The target is NifX, a bacterial nitrogen fixation protein. The site considered here combines two helical stretches with nearby strands and loops, and its surface mixes hydrophobic side chains with lysines.

The target sequence is: MKVAFATTDGVNIDEHFGRCGMFAVYELTKDDYKFIEMRKFAEGRDAAIEETKGMGQIHDERVADKVGRLSDCKIVYMTEIGGPSAARLVKKGMMPLKVKGVIPIEEALKLLLDKLKTSPPPWLKKAINNLS

The binder, a 93-residue minibinder, starts as: GEEEFFEEFNESEFDDDELDLLKMFFKFMFYDPGDEESYDRFYEKLFKLFLKIYRRRGEDKDREWLERRFERLMEKLFQYYLDNGYEEFFYPR

The two are predicted to dock like this:
């Protein structure tokens, strides 16, 4: 199961979903986690899109693209997210988790592993049954 | 939990039938989704039940009003999930 973290430094969950140009992606198994990649989004591409389209339309297309390119993940962590973006994630089968303040990615991963072993959330129940 | 969830919603803002819909949403998100395969199917089921409530009351609200009312309800439910889901998921009482 893949999990994504909005991060500016690769160490901490520290950024707003919509503004974030970089997500750390981890693979979770039943007992462990492993770093896969830093998934980068469109710093230069965002500038080009903004130049050719209106700001509202550019924002919607950026969010839709980001959601689509994270859709292999089941959980997405961030510090802030707007309601419309959260709804887009959930519609694609991804659950946003908004953390309070800056939290280390490895701390979040350890808590998540413990929770998945002991009391998995209902919305991940089907995905967890496929982890083995 | 569930009691805390309903305490955060001002009861004067929502009527008893709308609170029953909130119970279904809360149960799906935090406790037991039942047989629903996806959130999209659950969302559609909620909207259909919302429409049945207004039809049963005999209220002549147009579709645009009903859609806006339901969207406001869903916005509050998602905001509760965003604000409390991390705590409810990782640090239950």
């Amino acid at each position: 199961m893949k999990v994504a973290f909005a991060t500016t430094d690769g160490v901490n969950i520290d950024e707003h979903f919509g503004r974030c140009g970089m997500f750390a992606v981890y693979e979770l198994t039943k007992d462990d986690y492993k770093f896969i990649e830093m998934r980068k989004f469109a710093e230069g591409r965002d500038a080009a899109i903004e130049e050719t389209k209106g700001m509202g339309q550019i924002h919607d297309e950026r969010v839709a693209d980001k959601v689509g390119r994270l859709s292999d993940c089941k959980i997405v962590y961030m510090t802030e997210i707007g309601g419309p973006s959260a709804a887009r994630l959930v519609k694609k089968g991804m659950m946003p988790l908004k953390v309070k303040g800056v939290i280390p990615i490895e701390e979040a991963l350890k808590l998540l592993l413990d929770k998945l072993k002991t009391s998995p959330p209902p919305w991940l129940k089907k995905a967890i049954n496929n982890l083995s | 939990g569930e009691e805390e969830f309903f305490e955060e919603f001002n009861e004067s803002e929502f009527d008893d039938d709308e609170l029953d819909l909130l119970k279904m949403f809360f149960k799906f998100m935090f406790y037991d989704p039942g047989d629903e395969e996806s959130y999209d199917r659950f969302y559609e089921k909620l909207f259909k039940l919302f429409l049945k409530i207004y039809r049963r009351r005999g209220e002549d609200k147009d579709r645009e009003w009903l859609e806006r009312r339901f969207e406001r309800l869903m916005e509050k439910l998602f905001q509760y999930y965003l604000d409390n889901g991390y705590e409810e998921f990782f640090y239950p009482r």

All structures and effects on binding described here come from computation, not measurement. The starting design has no reliably predicted position on NifX. Each trial edits the best design so far, called the parent, and is compared with it.

## Trial 1: position 30

Phe30 to Asn, in the binder's second helix, is predicted to improve binding greatly. The complex now takes a well-defined shape, with Asn30 at the fringe of the target's Pro122 and Trp123. Such light contact hardly explains the gain, though removing a bulky ring may let the surfaces settle together. This design becomes the parent.

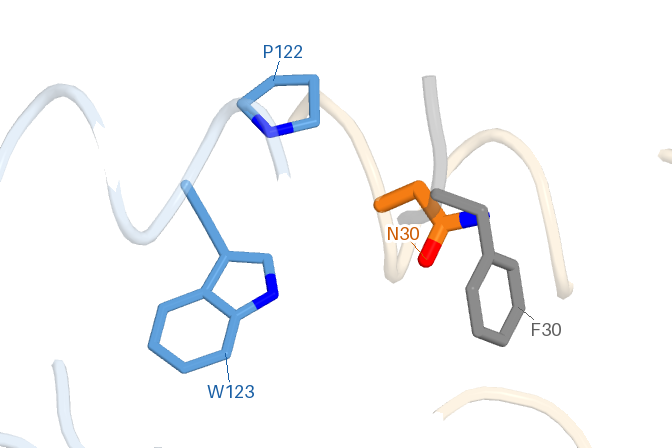
Phe30 to Asn near Pro122 and Trp123, with the old side chain gray, the new one orange and target residues blue. Only one of the repeated predictions is pictured each time, with dashes for its possible hydrogen bonds; the text follows the consensus of the predictions, so the two can differ.

## Trial 2: position 90

With Phe90 to Ser, in the fourth helix, predicted binding is essentially unchanged. The ring rests on the target's Leu97, whereas serine finds no lasting partner, and binder Tyr91 also loses its contact with the target's Leu111. Neither contact seems essential in this parent, which stays in place.

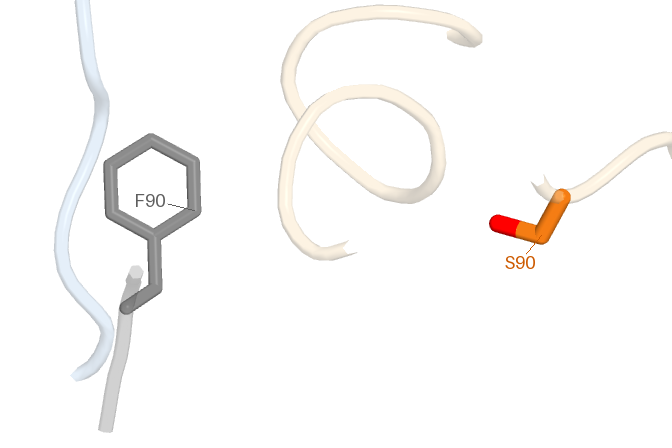
Phe90 to Ser, with the old binder overlaid on the new pose and no target residue close enough to draw.

## Trial 3: positions 78 and 91

Phe78 to Thr and Tyr91 to Met together are predicted to impair binding severely. In the parent, Phe78 of the fourth helix lies over the target's Gly83, Ala86 and Ala87, while Tyr91, in the binder's tail, meets Leu111. The variant has no dependable placement. Threonine probably covers that shallow helical surface poorly, but the two effects cannot be separated.

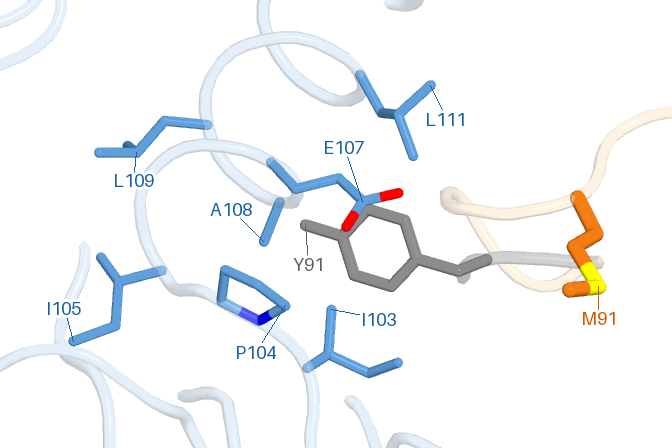
Tyr91 to Met, with target residues including Ile103, Ala108 and Leu111.

## Trial 4: position 83

Asp83 to Phe, in the fourth helix, is predicted to destabilize the complex substantially. Aspartate forms a salt bridge with the target's Lys98. Phenylalanine offers that lysine no opposite charge, a likely reason the binder's position becomes uncertain.

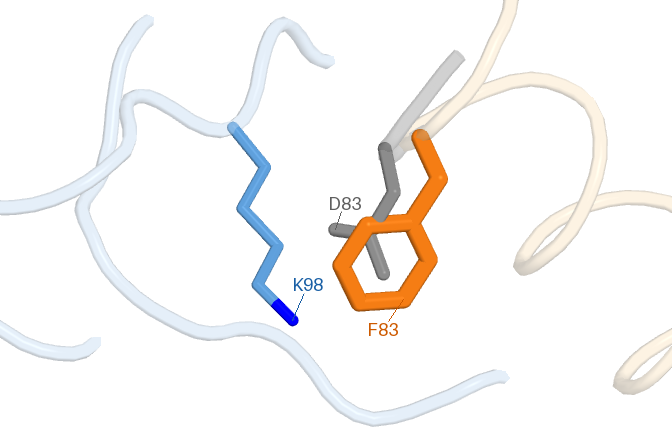
Asp83 to Phe beside the target's Lys98.

## Trial 5: position 86

After Tyr86 to His, predicted binding is much weaker. The tyrosine reaches from the fourth helix to Leu97 on a target strand, and without it no clear binding arrangement emerges. Histidine is also aromatic, but its smaller, more polar ring is probably a poor partner for leucine.

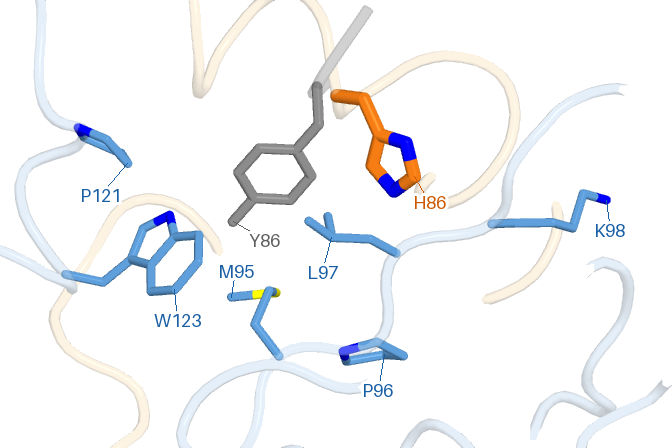
Tyr86 to His, with target residues including Pro96, Leu97 and Trp123.

## Trial 6: positions 86 and 88

Tyr86 to Arg, paired with Glu88 to Asp, is predicted to impair binding sharply. The parent's Tyr86 leans on the target's Leu97 and its Glu88 only grazes Lys115; the variant cannot be placed reliably. As with histidine, losing a large hydrophobic ring is a plausible cause, although Asp88 may contribute.

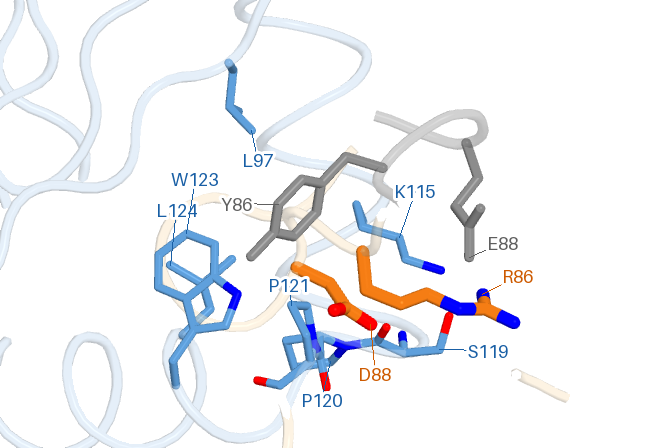
Tyr86 to Arg and Glu88 to Asp, overlaid on the parent's pose near target residues including Leu97 and Lys115.

## Trial 7: positions 81 and 83

Combining Tyr81 to Phe with Asp83 to Tyr makes predicted binding far weaker. Tyr81, in the fourth helix, merely brushes the target's Met95, whereas Asp83 pairs with Lys98. The modelled complex loses its definition. Since an aromatic at 83 does similar harm alone, the missing charge is the likelier cause.

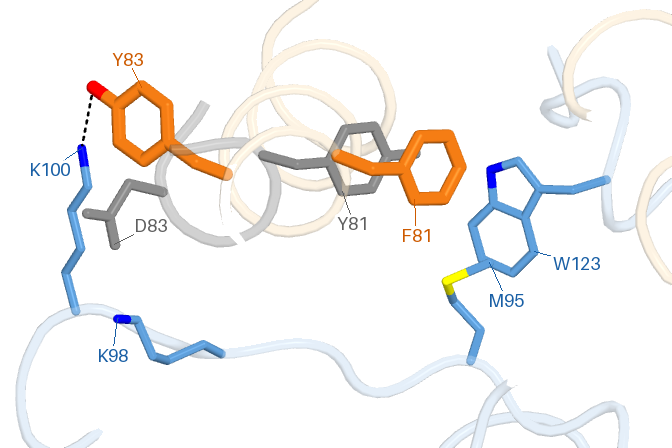
Tyr81 to Phe and Asp83 to Tyr, with the target's Met95, Lys98, Lys100 and Trp123.

## Trial 8: position 75

Glu75 to Thr is predicted to destabilize the complex greatly. From the fourth helix, glutamate hydrogen bonds to the backbone of the target's Gly83, near the start of a helix, where exposed amide groups often welcome a negative charge. Neutral threonine may be unable to fill that role, and the binder has no settled position.

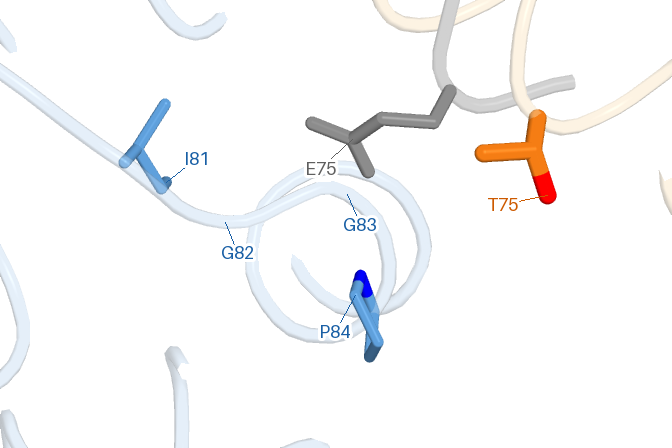
Glu75 to Thr beside the target's Ile81, Gly82, Gly83 and Pro84.

## Trial 9: position 79

For Gln79 to Trp, one helical turn along, predicted binding is much weaker. Glutamine hydrogen bonds to the backbone of Ile81 in a target loop. The bulky, rigid tryptophan probably cannot reproduce that geometry, and the prediction no longer places the binder with any certainty.

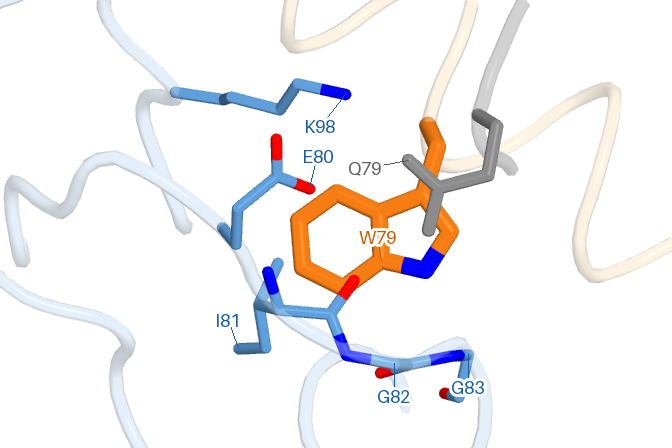
Gln79 to Trp, overlaid on the parent's pose near target residues including Ile81, Gly82 and Lys98.

## Trial 10: position 40

Asp40 to Pro, in the third helix, is predicted to impair binding heavily. The parent's salt bridge to the target's Lys91 gives way to an ill-defined complex. Proline both removes the charge and tends to disrupt helices, so either effect could be responsible. The parent still carries only Phe30 to Asn.

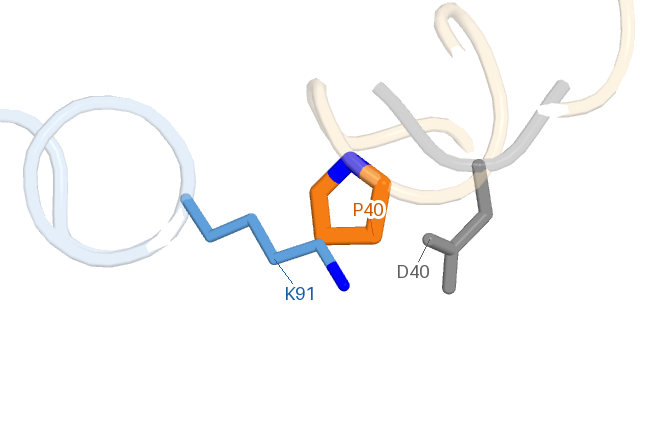
Asp40 to Pro, overlaid on the parent's pose beside the target's Lys91.

## Trial 11: positions 35 and 75

Asp35 to Gly and Glu75 to Asp together are predicted to improve binding. Loop residue 35 still skims the target's Val90 and Lys91, and now Gly93 too. Asp75 keeps the hydrogen bond to the Gly83 backbone, while binder Tyr91 leaves Leu111.

Unlike threonine, aspartate preserves the charge at 75, and glycine may ease the loop's turn, but neither can be credited alone. Both edits carry forward.

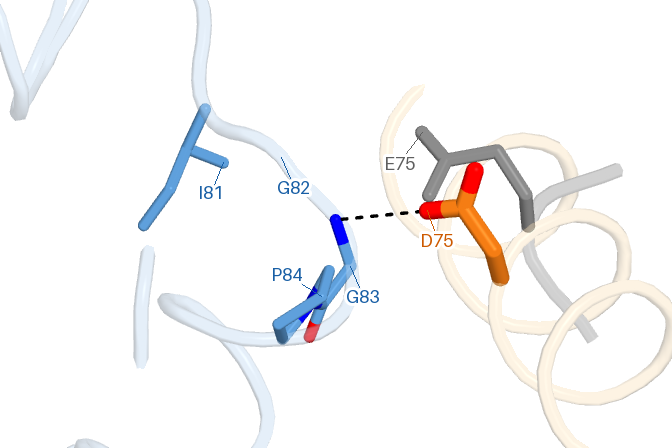
Glu75 to Asp beside the target's Ile81, Gly82, Gly83 and Pro84.

## Trial 12: positions 78 and 89

With Phe78 to Arg and Phe89 to Leu, predicted binding is far weaker. The parent's Phe78 covers the target's Gly83, Ala86, Ala87 and Val90, and its Phe89 sits against Leu112, Lys115, Pro121 and Leu124. The variant lacks a trustworthy placement. Putting a charge on the nonpolar patch under 78 looks more disruptive than exchanging hydrophobic residues at 89, though this pair cannot show that.

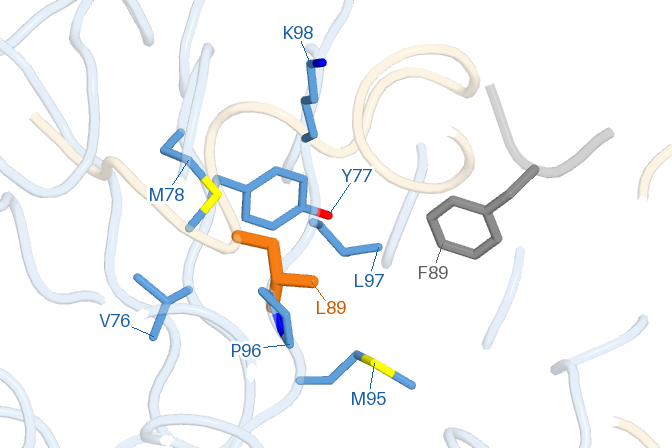
Phe89 to Leu, overlaid on the parent's pose, with target residues including Tyr77, Met95 and Leu97.

## Trial 13: position 85

Gly85 to Ser is predicted to stabilize the complex. Neither residue makes sustained contact with NifX, but binder Tyr86 gains packing against the target's Val99, and Phe90 against Leu111. Serine is less flexible than glycine, so it may steady the fourth helix and help position these rings. The edit joins the parent.

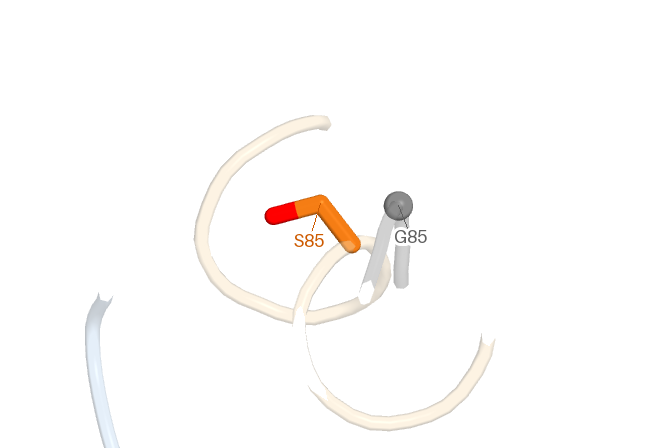
Gly85 to Ser, with no target residue near enough to draw.

## Trial 14: positions 32 and 83

Asp32 to Thr together with Asp83 to Tyr is predicted to impair binding severely. Asp32, in a binder loop, gives up a salt bridge to the target's Lys126, and threonine makes no regular contact. Tyr83 trades the Lys98 salt bridge for a hydrogen bond and packing with Lys100. These apparently do not compensate, which fits the earlier aromatics at 83, though Thr32 may share the blame.

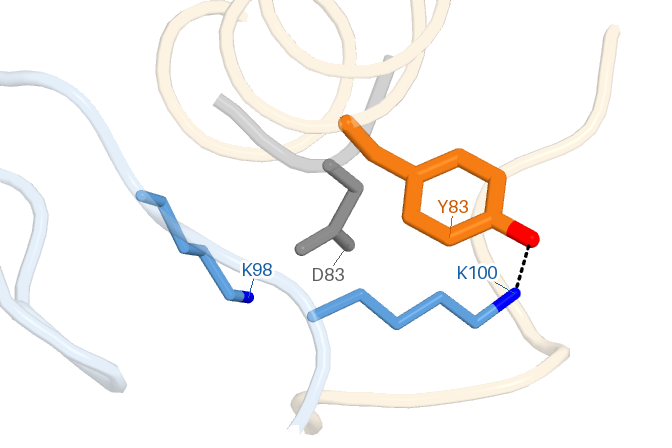
Asp83 to Tyr with the target's Lys98 and Lys100.

## Trial 15: positions 36 and 90

Glu36 to Asp and Phe90 to His leave predicted binding much weaker. Glu36, in the third helix, lies against the target's Lys91, with a hydrogen bond between their backbones; the shorter aspartate loses both interactions. His90 stays on Leu111 and Leu112 and hydrogen bonds to Tyr77, but drops Leu97 and Lys115.

New packing of binder Tyr39 on Ala87 and Phe89 on Leu124 does not make up the difference. Either edit could drive the decline.

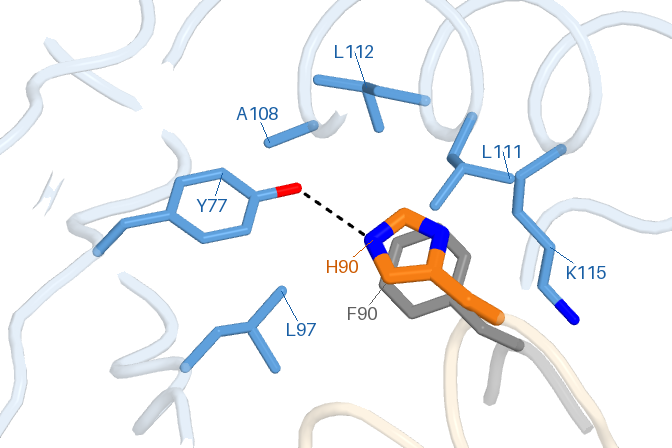
Phe90 to His, with target residues including Tyr77, Leu97, Leu111 and Leu112.

## Trial 16: positions 32 and 89

Asp32 to Arg with Phe89 to Leu is predicted to improve binding. Arg32 forfeits the salt bridge to the target's Lys126 and only lightly contacts it, Val90, Met94 and Met95. Leu89 keeps the contacts with Lys115 and Pro121, including a backbone hydrogen bond to the lysine, and exchanges Trp123 for Leu97. Elsewhere, binder Glu36 gains a salt bridge to Lys92 and Tyr86 reaches Ile103.

The gain may come from this broader adjustment, and both edits are kept. The result also suggests that Thr32 and Leu89 were not the main problems in their earlier pairings.

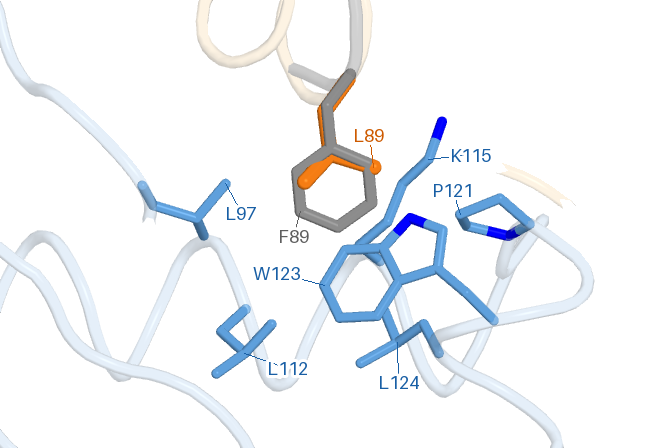
Phe89 to Leu, with target residues including Leu97, Lys115, Pro121 and Trp123.

## Trial 17: position 78

Phe78 to Asp is predicted to destabilize the complex drastically. The ring's cover over the target's Ala86, Ala87 and Val90 is gone, and so is any well-defined docking. This single edit supports what the threonine and arginine variants suggest: the patch appears to need a broad hydrophobic partner.

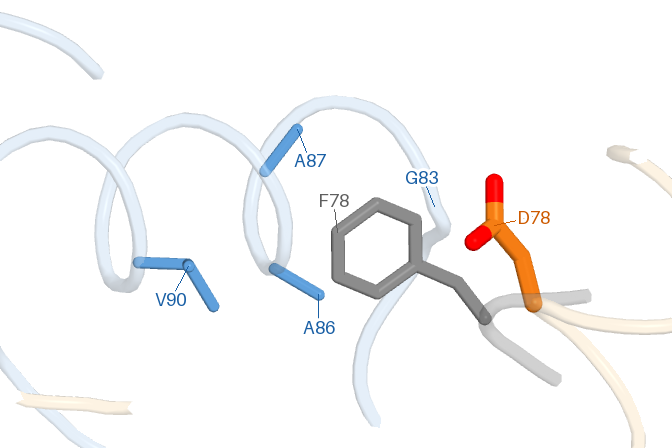
Phe78 to Asp facing the target's Gly83, Ala86, Ala87 and Val90.

## Trial 18: position 29

Predicted binding is far weaker after Met29 to Val, in the second helix. Methionine nestles against the target's Val90 and Met95, while valine only grazes Met95 and Trp123, probably because it is too short. Binder Glu36 also loses its backbone hydrogen bond to Lys91. New contacts from Gln79 to Lys98 and Tyr81 to Met95 do not offset the losses.

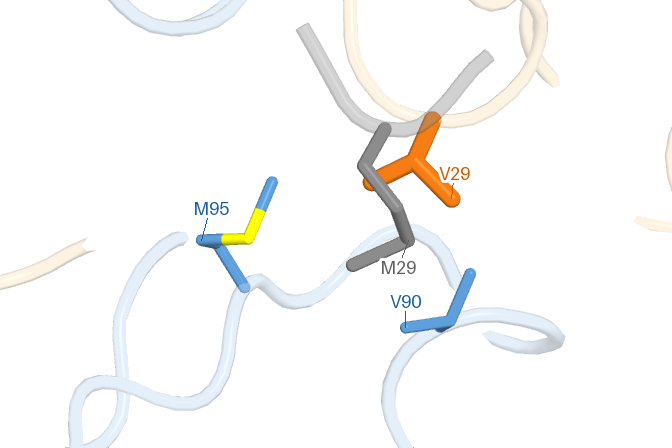
Met29 to Val beside the target's Val90 and Met95.

## Trial 19: position 90

Phe90 to Tyr is predicted to impair binding, though less severely than the preceding edit. The ring leaves the target's Leu111, Leu112 and Lys115 and rests on Tyr77, perhaps because its hydroxyl suits the original spot poorly. Serine was tolerated when Phe90 packed only on Leu97, so this position's importance may depend on the parent.

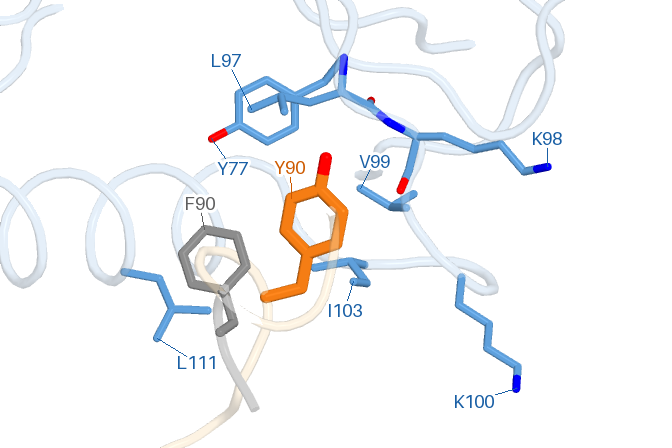
Phe90 to Tyr, with the old binder overlaid on the new pose near target residues including Tyr77, Leu97 and Leu111.

## What NifX wants from a binder

The best design comes from trial 16 and carries Asn30, Arg32, Gly35, Asp75, Ser85 and Leu89. Its interface is confidently modelled, and its predicted binding is far stronger than the starting design's.

Its sequence is: GEEEFFEEFNESEFDDDELDLLKMFFKFMNYRPGGEESYDRFYEKLFKLFLKIYRRRGEDKDREWLERRFERLMDKLFQYYLDNSYEELFYPR

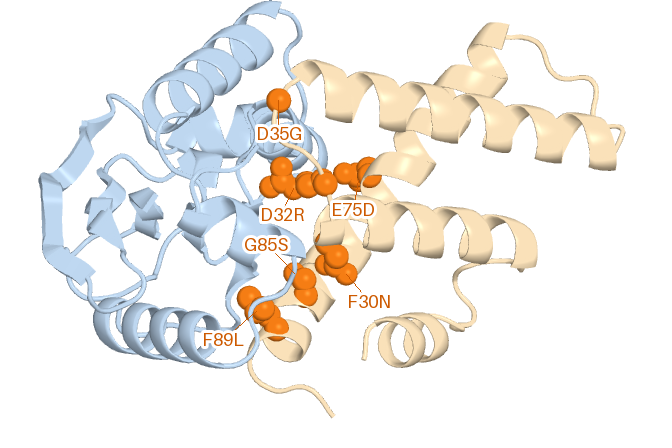
The final complex, with the target pale blue, the binder pale orange and side chains changed from the start as orange spheres.

The predictions favor hydrophobic coverage of two areas. In the first, binder Phe78 covers the target's Ala86, Ala87 and Val90, joined by Tyr39 on Val90 and Lys91 and the long Met29 on Val90 and Met95. In the second, Leu82, Tyr86, Leu89 and Phe90 of the fourth helix spread across the target's strands and onto Leu111, Leu112 and Lys115.

Around these, they favor acidic binder residues facing target lysines: Asp83 for Lys98, Asp40 for Lys91 and Glu36 for Lys92. The target's backbone is well served by an acid at binder position 75 and glutamine at 79. Asparagine is preferred over phenylalanine at 30, where its backbone bonds to that of the target's Trp123, and serine over glycine at 85.

The predictions argue against polar or charged residues at 78, histidine or arginine at 86, aromatics at 83, valine at 29, threonine at 75, tryptophan at 79, proline at 40 and, in the best design, tyrosine at 90.